# Nanobody edits against a rhodanese domain-containing protein

The target is a rhodanese domain-containing protein from the PVC group.

Target sequence: MIDPSWEVDVPSVMEMKSVRMIDIRTADEVAFAPLAGEHEHIPMDRLLNEPEAIHPDEVTILVCAAGIRSGMATEWFRKQGVDSVYSLIGGQPVWNQIYTMN

Starting nanobody, numbered sequentially along the chain: QVQLVESGGGLVQAGGSLRLSCAASGSISSFNSMGWYRQAPGKQREVVATSFRSGSTKYADSVKGRFTISRDNDKNTVDLQMNNLKPEDTADYYCRAYLLVSEYDLREYWGQGTQVTVSS

All structures and binding outcomes described here are computed predictions, not measurements.

1. Versus the starting design, which is the first parent, F52L is predicted to bind worse. The edit replaces an aromatic ring in the binder's CDR2 with a smaller aliphatic group. Neither molecule can be placed reliably on the target, so contacts cannot explain the difference.

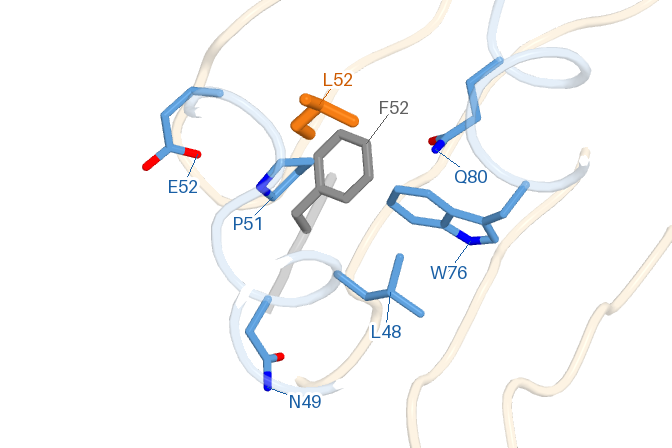
F52L near target Pro51, Trp76 and Gln80, with the old side chain gray, the new one orange and target residues blue. Each close-up shows one of several predicted models, with close polar atoms joined by dashes; some don't hold up in repeat predictions, and the text doesn't count them.

2. The predicted effect of M34V+Y98W+E103P on binding, judged against the parent, is a reduction. With these changes to CDR1 and CDR3 the binding geometry remains uncertain, and the loss cannot be assigned to any one edit.

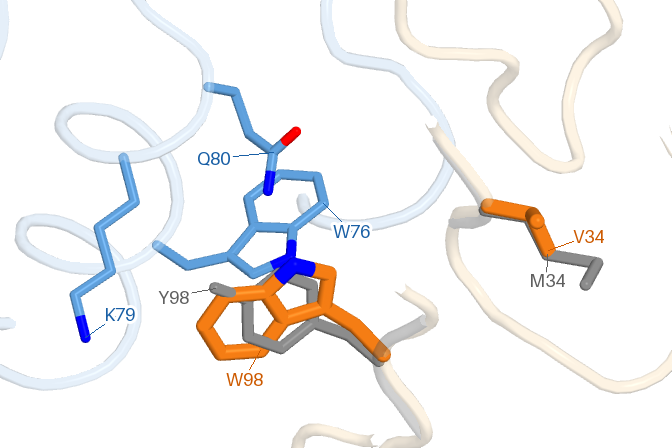
Y98W+M34V, shown with target Trp76, Lys79 and Gln80.

3. The complex between the target and the N32L mutant is predicted to be far tighter than the parent's. A defined interface now appears, in which Leu32 of CDR1 rests against target Leu48 and Trp76. These hydrophobic helix residues probably suit leucine better than a polar amide. This mutant becomes the parent.

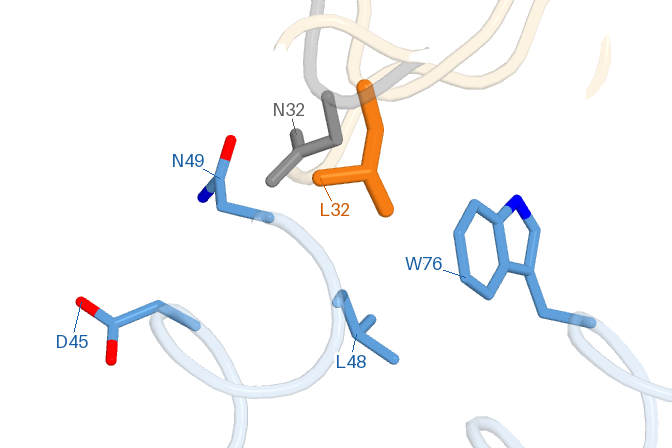
N32L, shown with target Asp45, Leu48, Asn49 and Trp76.

4. Compared with the parent, S56K is predicted to bind far worse. Ser56 of CDR2 hydrogen-bonds to target Glu52, whereas lysine, despite its complementary charge, merely lies against it. Binder Ser54 gains a hydrogen bond to the target's Asn49 backbone, but binder Leu100 leaves target Leu48 and binder Tyr104 loses its bond to target Arg69. The disturbance thus seems to reach CDR3.

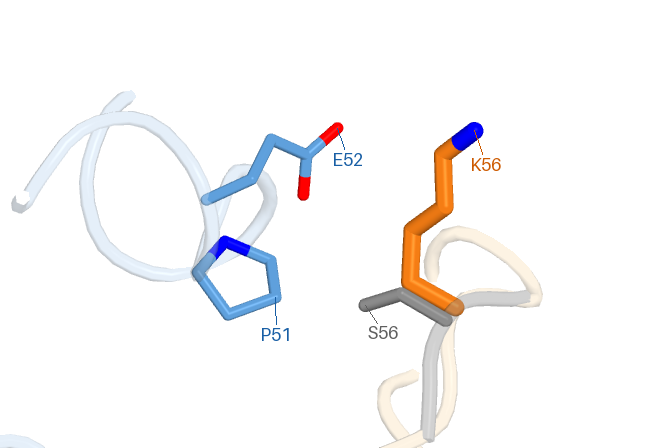
S56K, shown with target Pro51 and Glu52.

5. The modelled effect of R53Y is a large reduction in binding relative to the parent. Arg53 of CDR2 donates a hydrogen bond to target Asn49, while the mutant has no dependable placement. A rigid aromatic ring may fit this site poorly.

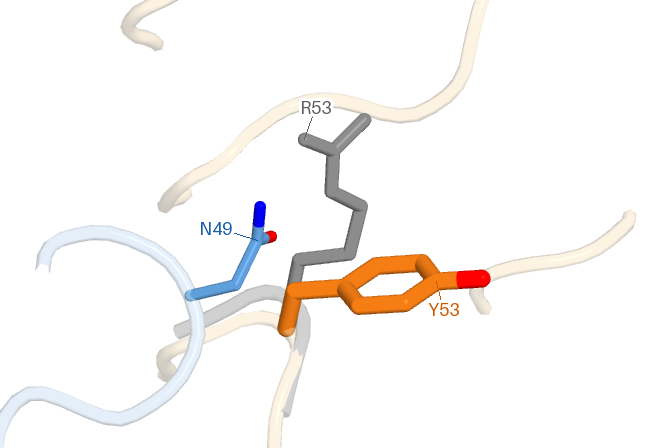
R53Y, shown with target Asn49.

6. The Y104D mutant is expected to hold the target less tightly than the parent does. Tyr104 of CDR3 lies against target Ile68 and Arg69 and hydrogen-bonds to the latter. Aspartate only grazes target Arg69 and Met72, apparently too short to profit from the opposite charge. A new contact between binder Thr50 and target Gln80 does not compensate.

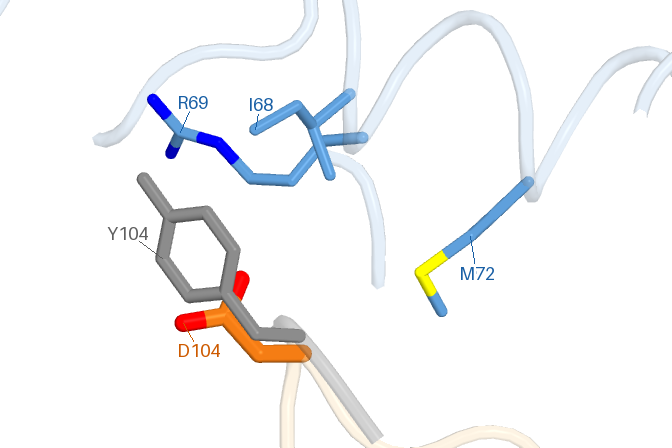
Y104D, shown with target Ile68, Arg69 and Met72.

7. Against the parent, S54Q+S56N+K58W is predicted to bind far worse. In the parent's CDR2, Ser54 skims target Asn49, Pro51 and Glu52, Ser56 bonds to Glu52, and Lys58 meets the target loop at Gly81 and Val82. The mutant cannot be positioned with confidence. Crowding by larger side chains is plausible, but their effects cannot be separated.

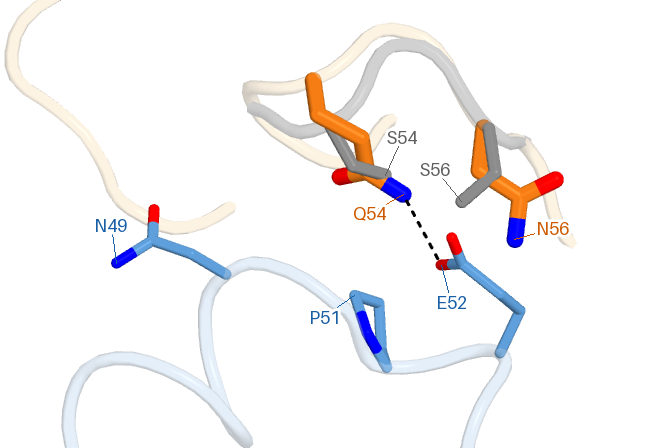
S54Q+S56N, shown with target Asn49, Pro51 and Glu52.

8. The computed effect of Y104G, judged against the parent, is weaker binding. Glycine gives up the tyrosine's packing with target Ile68 and Arg69 and its hydrogen bond, leaving faint contact with target Met44 and Met72. As with aspartate, the loss of nonpolar bulk may be responsible.

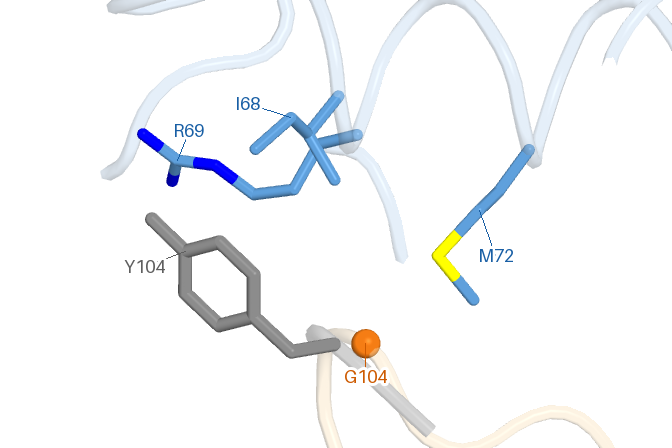
Y104G, shown with target Ile68, Arg69 and Met72.

9. The complex with L32V+S54Y+D105Y is predicted to be weaker than the parent's. Binder Val32 retains target Trp76 but no longer reaches Leu48. Binder Tyr54 lies against target Glu50 and Glu52, with a backbone hydrogen bond to Glu52, while Tyr105 of CDR3 loses the aspartate's light contact with target Met72. Binder Thr50 and Phe52 gain contacts with target Gln80 and Val82, respectively, and binder Arg96 moves clear of target Lys79. However, binder Ser33 loses its hydrogen bond to target Trp76, and binder Lys58 leaves Val82. Poorer CDR1 anchoring could explain the result, though no edit is isolated.

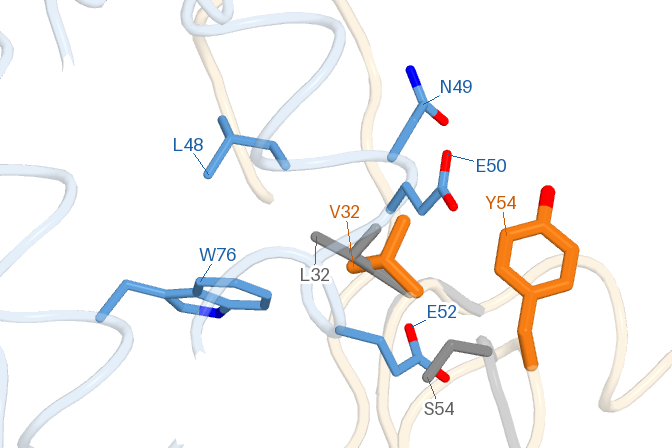
L32V+S54Y with target Leu48, Glu50, Glu52 and Trp76, the old binder superimposed on the new pose.

10. Versus the parent, Y98A is predicted to bind far worse. Tyr98 of CDR3 spans target Trp76, Lys79 and Gln80 along one helix face. A methyl group is unlikely to cover that surface, and the mutant has no well-defined binding mode.

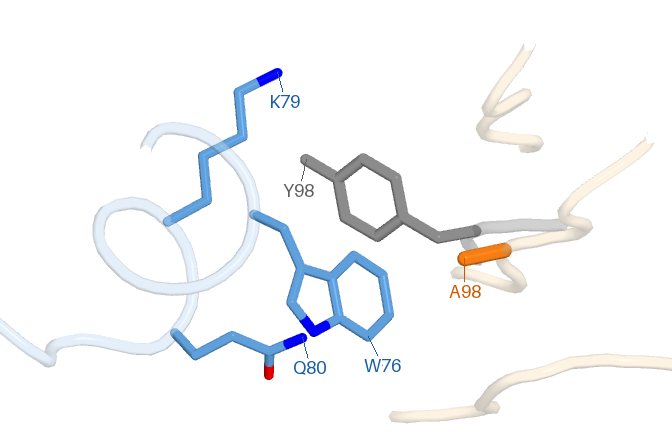
Y98A, shown with target Trp76, Lys79 and Gln80.

11. The predicted effect of R53I on binding, relative to the parent, is an improvement. Binder Ile53 replaces the arginine's hydrogen bond to target Asn49 with packing against the same residue. That bond is therefore dispensable, and a compact, branched side chain seems to fit better than either arginine or tyrosine. The new parent carries N32L+R53I.

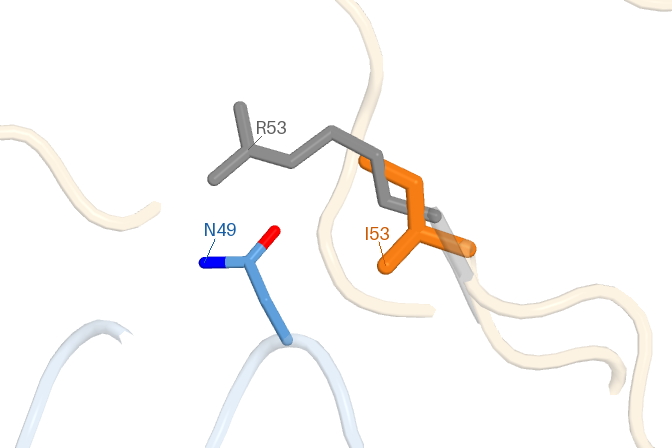
R53I, shown with target Asn49.

12. The complex with R96A+S102N+Y104L is modelled as far tighter than the parent's. Within CDR3, Ala96 removes a positive charge from beside target Lys79 and makes no lasting contact itself. Position 102 has no stable target contact before or after. Leu104 only brushes target Ile68, Arg69 and Met72, without the tyrosine's hydrogen bond. Meanwhile, target Gln80 gains hydrogen bonds from binder Ser33 and Tyr37 and packing from binder Thr50. Relief of repulsion may let the nanobody settle against this helix, but the gain belongs to the edits jointly. All three pass into the new parent.

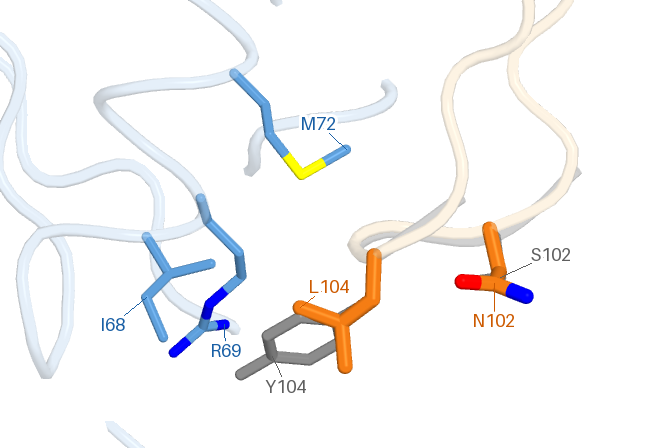
Y104L+S102N, shown with target Ile68, Arg69 and Met72.

13. Compared with this parent, L106G is expected to bind far worse. Leu106 of CDR3 sits against target Trp76, and without its side chain the binder's placement becomes uncertain. Glycine presumably uncovers part of the indole and may also loosen the loop.

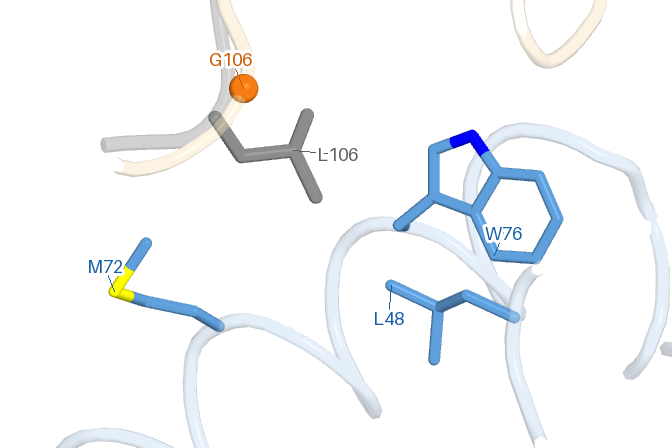
L106G superimposed on the parent's pose, with target Leu48, Met72 and Trp76.

14. The computed effect of S33R is a large loss of binding against the parent. Ser33 of CDR1 fits closely against target Trp76 and hydrogen-bonds to both it and Gln80. The mutant yields no reliable arrangement, suggesting that arginine is too large for this polar niche.

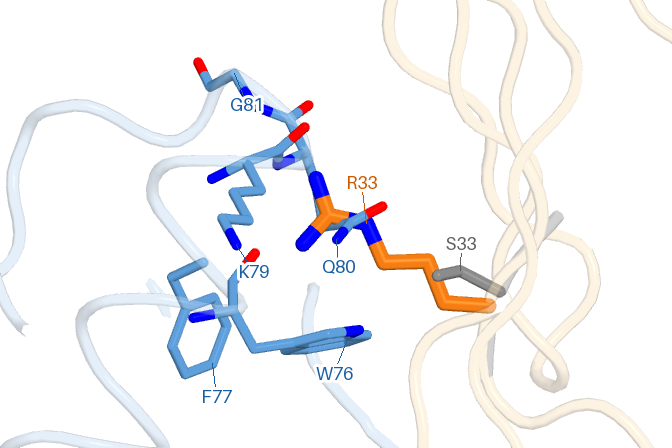
S33R superimposed on the parent's pose, with target Trp76, Phe77, Lys79 and Gln80.

15. The L104R mutant is predicted to hold the target far less tightly than the parent does. In place of the leucine's light contacts, binder Arg104 brings a positive charge near target Arg69. Binder Glu103 loses its packing with target Met44 and Arg69, as does binder Thr50 with target Gln80. Repulsion probably displaces this part of CDR3.

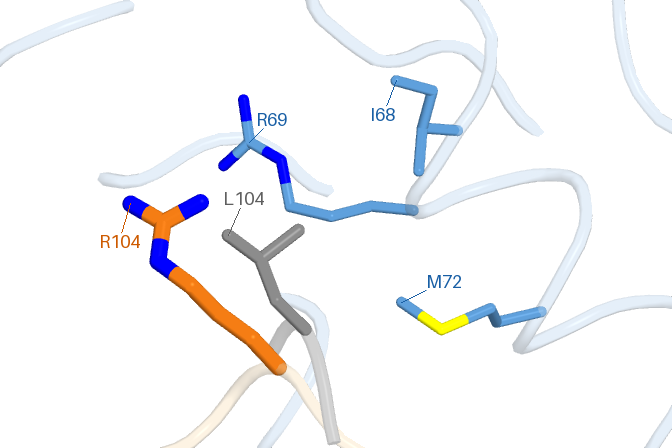
L104R, shown with target Ile68, Arg69 and Met72.

16. Versus the parent, D105I is predicted to bind worse. Both side chains make only marginal contact with target Met72, so local contacts do not explain the decline. Binder Leu106 gains packing with Met72, but binder Leu32 parts from target Asn49, and binder Glu103 no longer packs with target Met44 and Arg69. An altered loop shape is a possible cause.

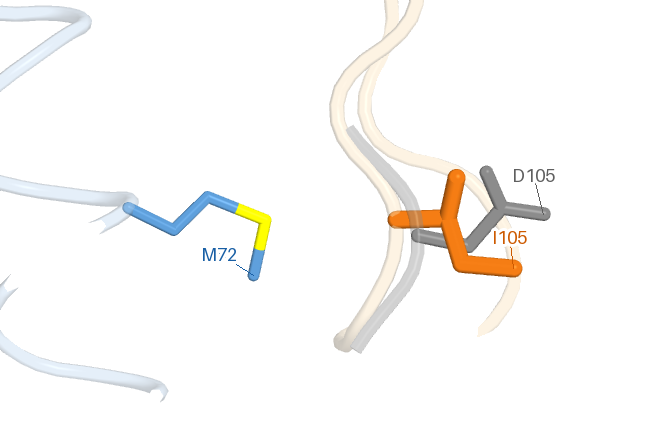
D105I, shown with target Met72.

17. The modelled effect of L106R on binding, judged against the parent, is a large reduction. The binder leucine that covers target Trp76 gives way to a long, charged side chain, and no convincing complex emerges. Together with L106G, this suggests that the position needs nonpolar packing, which size alone does not supply.

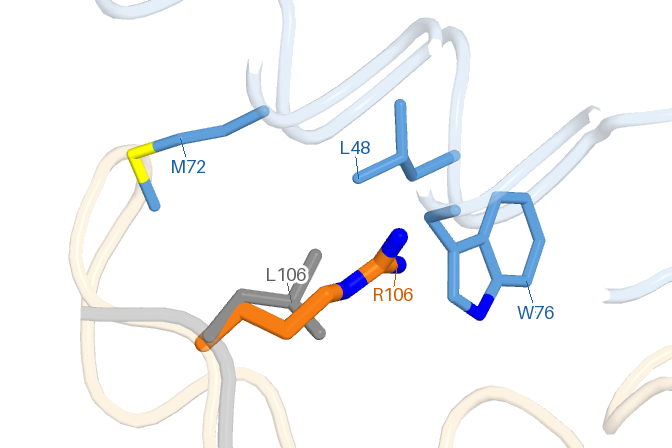
L106R superimposed on the parent's pose, with target Leu48, Met72 and Trp76.

The best design overall is mutant 12, which carries N32L+R53I+R96A+S102N+Y104L. It is predicted to bind far better than the starting nanobody, and its interface is modelled with confidence.

Final sequence: QVQLVESGGGLVQAGGSLRLSCAASGSISSFLSMGWYRQAPGKQREVVATSFISGSTKYADSVKGRFTISRDNDKNTVDLQMNNLKPEDTADYYCAAYLLVNELDLREYWGQGTQVTVSS

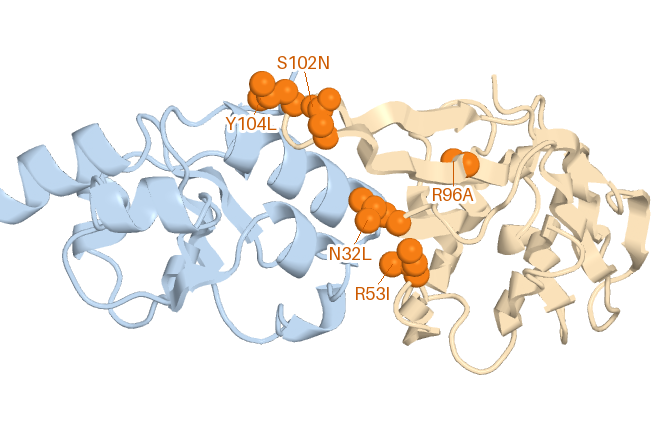
The final complex, with the target pale blue, the binder pale orange and side chains that differ from the start as orange spheres.

The predictions favor a binder that surrounds target Trp76 and Gln80. Binder Leu32, Phe52, Tyr98 and Leu106 provide aliphatic and aromatic cover for the tryptophan, while the small, polar Ser33 bonds to both target residues. Framework Tyr37 adds hydrogen bonds to target Gln80 and the Lys79 backbone, and binder Val47 and Thr50 flank Gln80.

Around this core, the models favor a compact hydrophobic residue at binder position 53 against target Asn49, and serines at 54 and 56 near target Glu52. Binder Lys58 covers target Gly81 and Val82, and binder Leu100 meets target Asp45 and Leu48. Acidic side chains appear to suit target Arg69 and Lys79, which form salt bridges with binder Glu103 and Glu108, respectively. Leucine at binder position 104 and alanine at 96 are supported only in combination with each other and with Asn102.

The predictions disfavor removing the large side chains at binder positions 98 and 106, and placing arginine at 33 or 106, tyrosine at 53, lysine at 56, glycine or aspartate at 104, or isoleucine at 105. They also argue against positive charge beside target Arg69, and probably beside Lys79.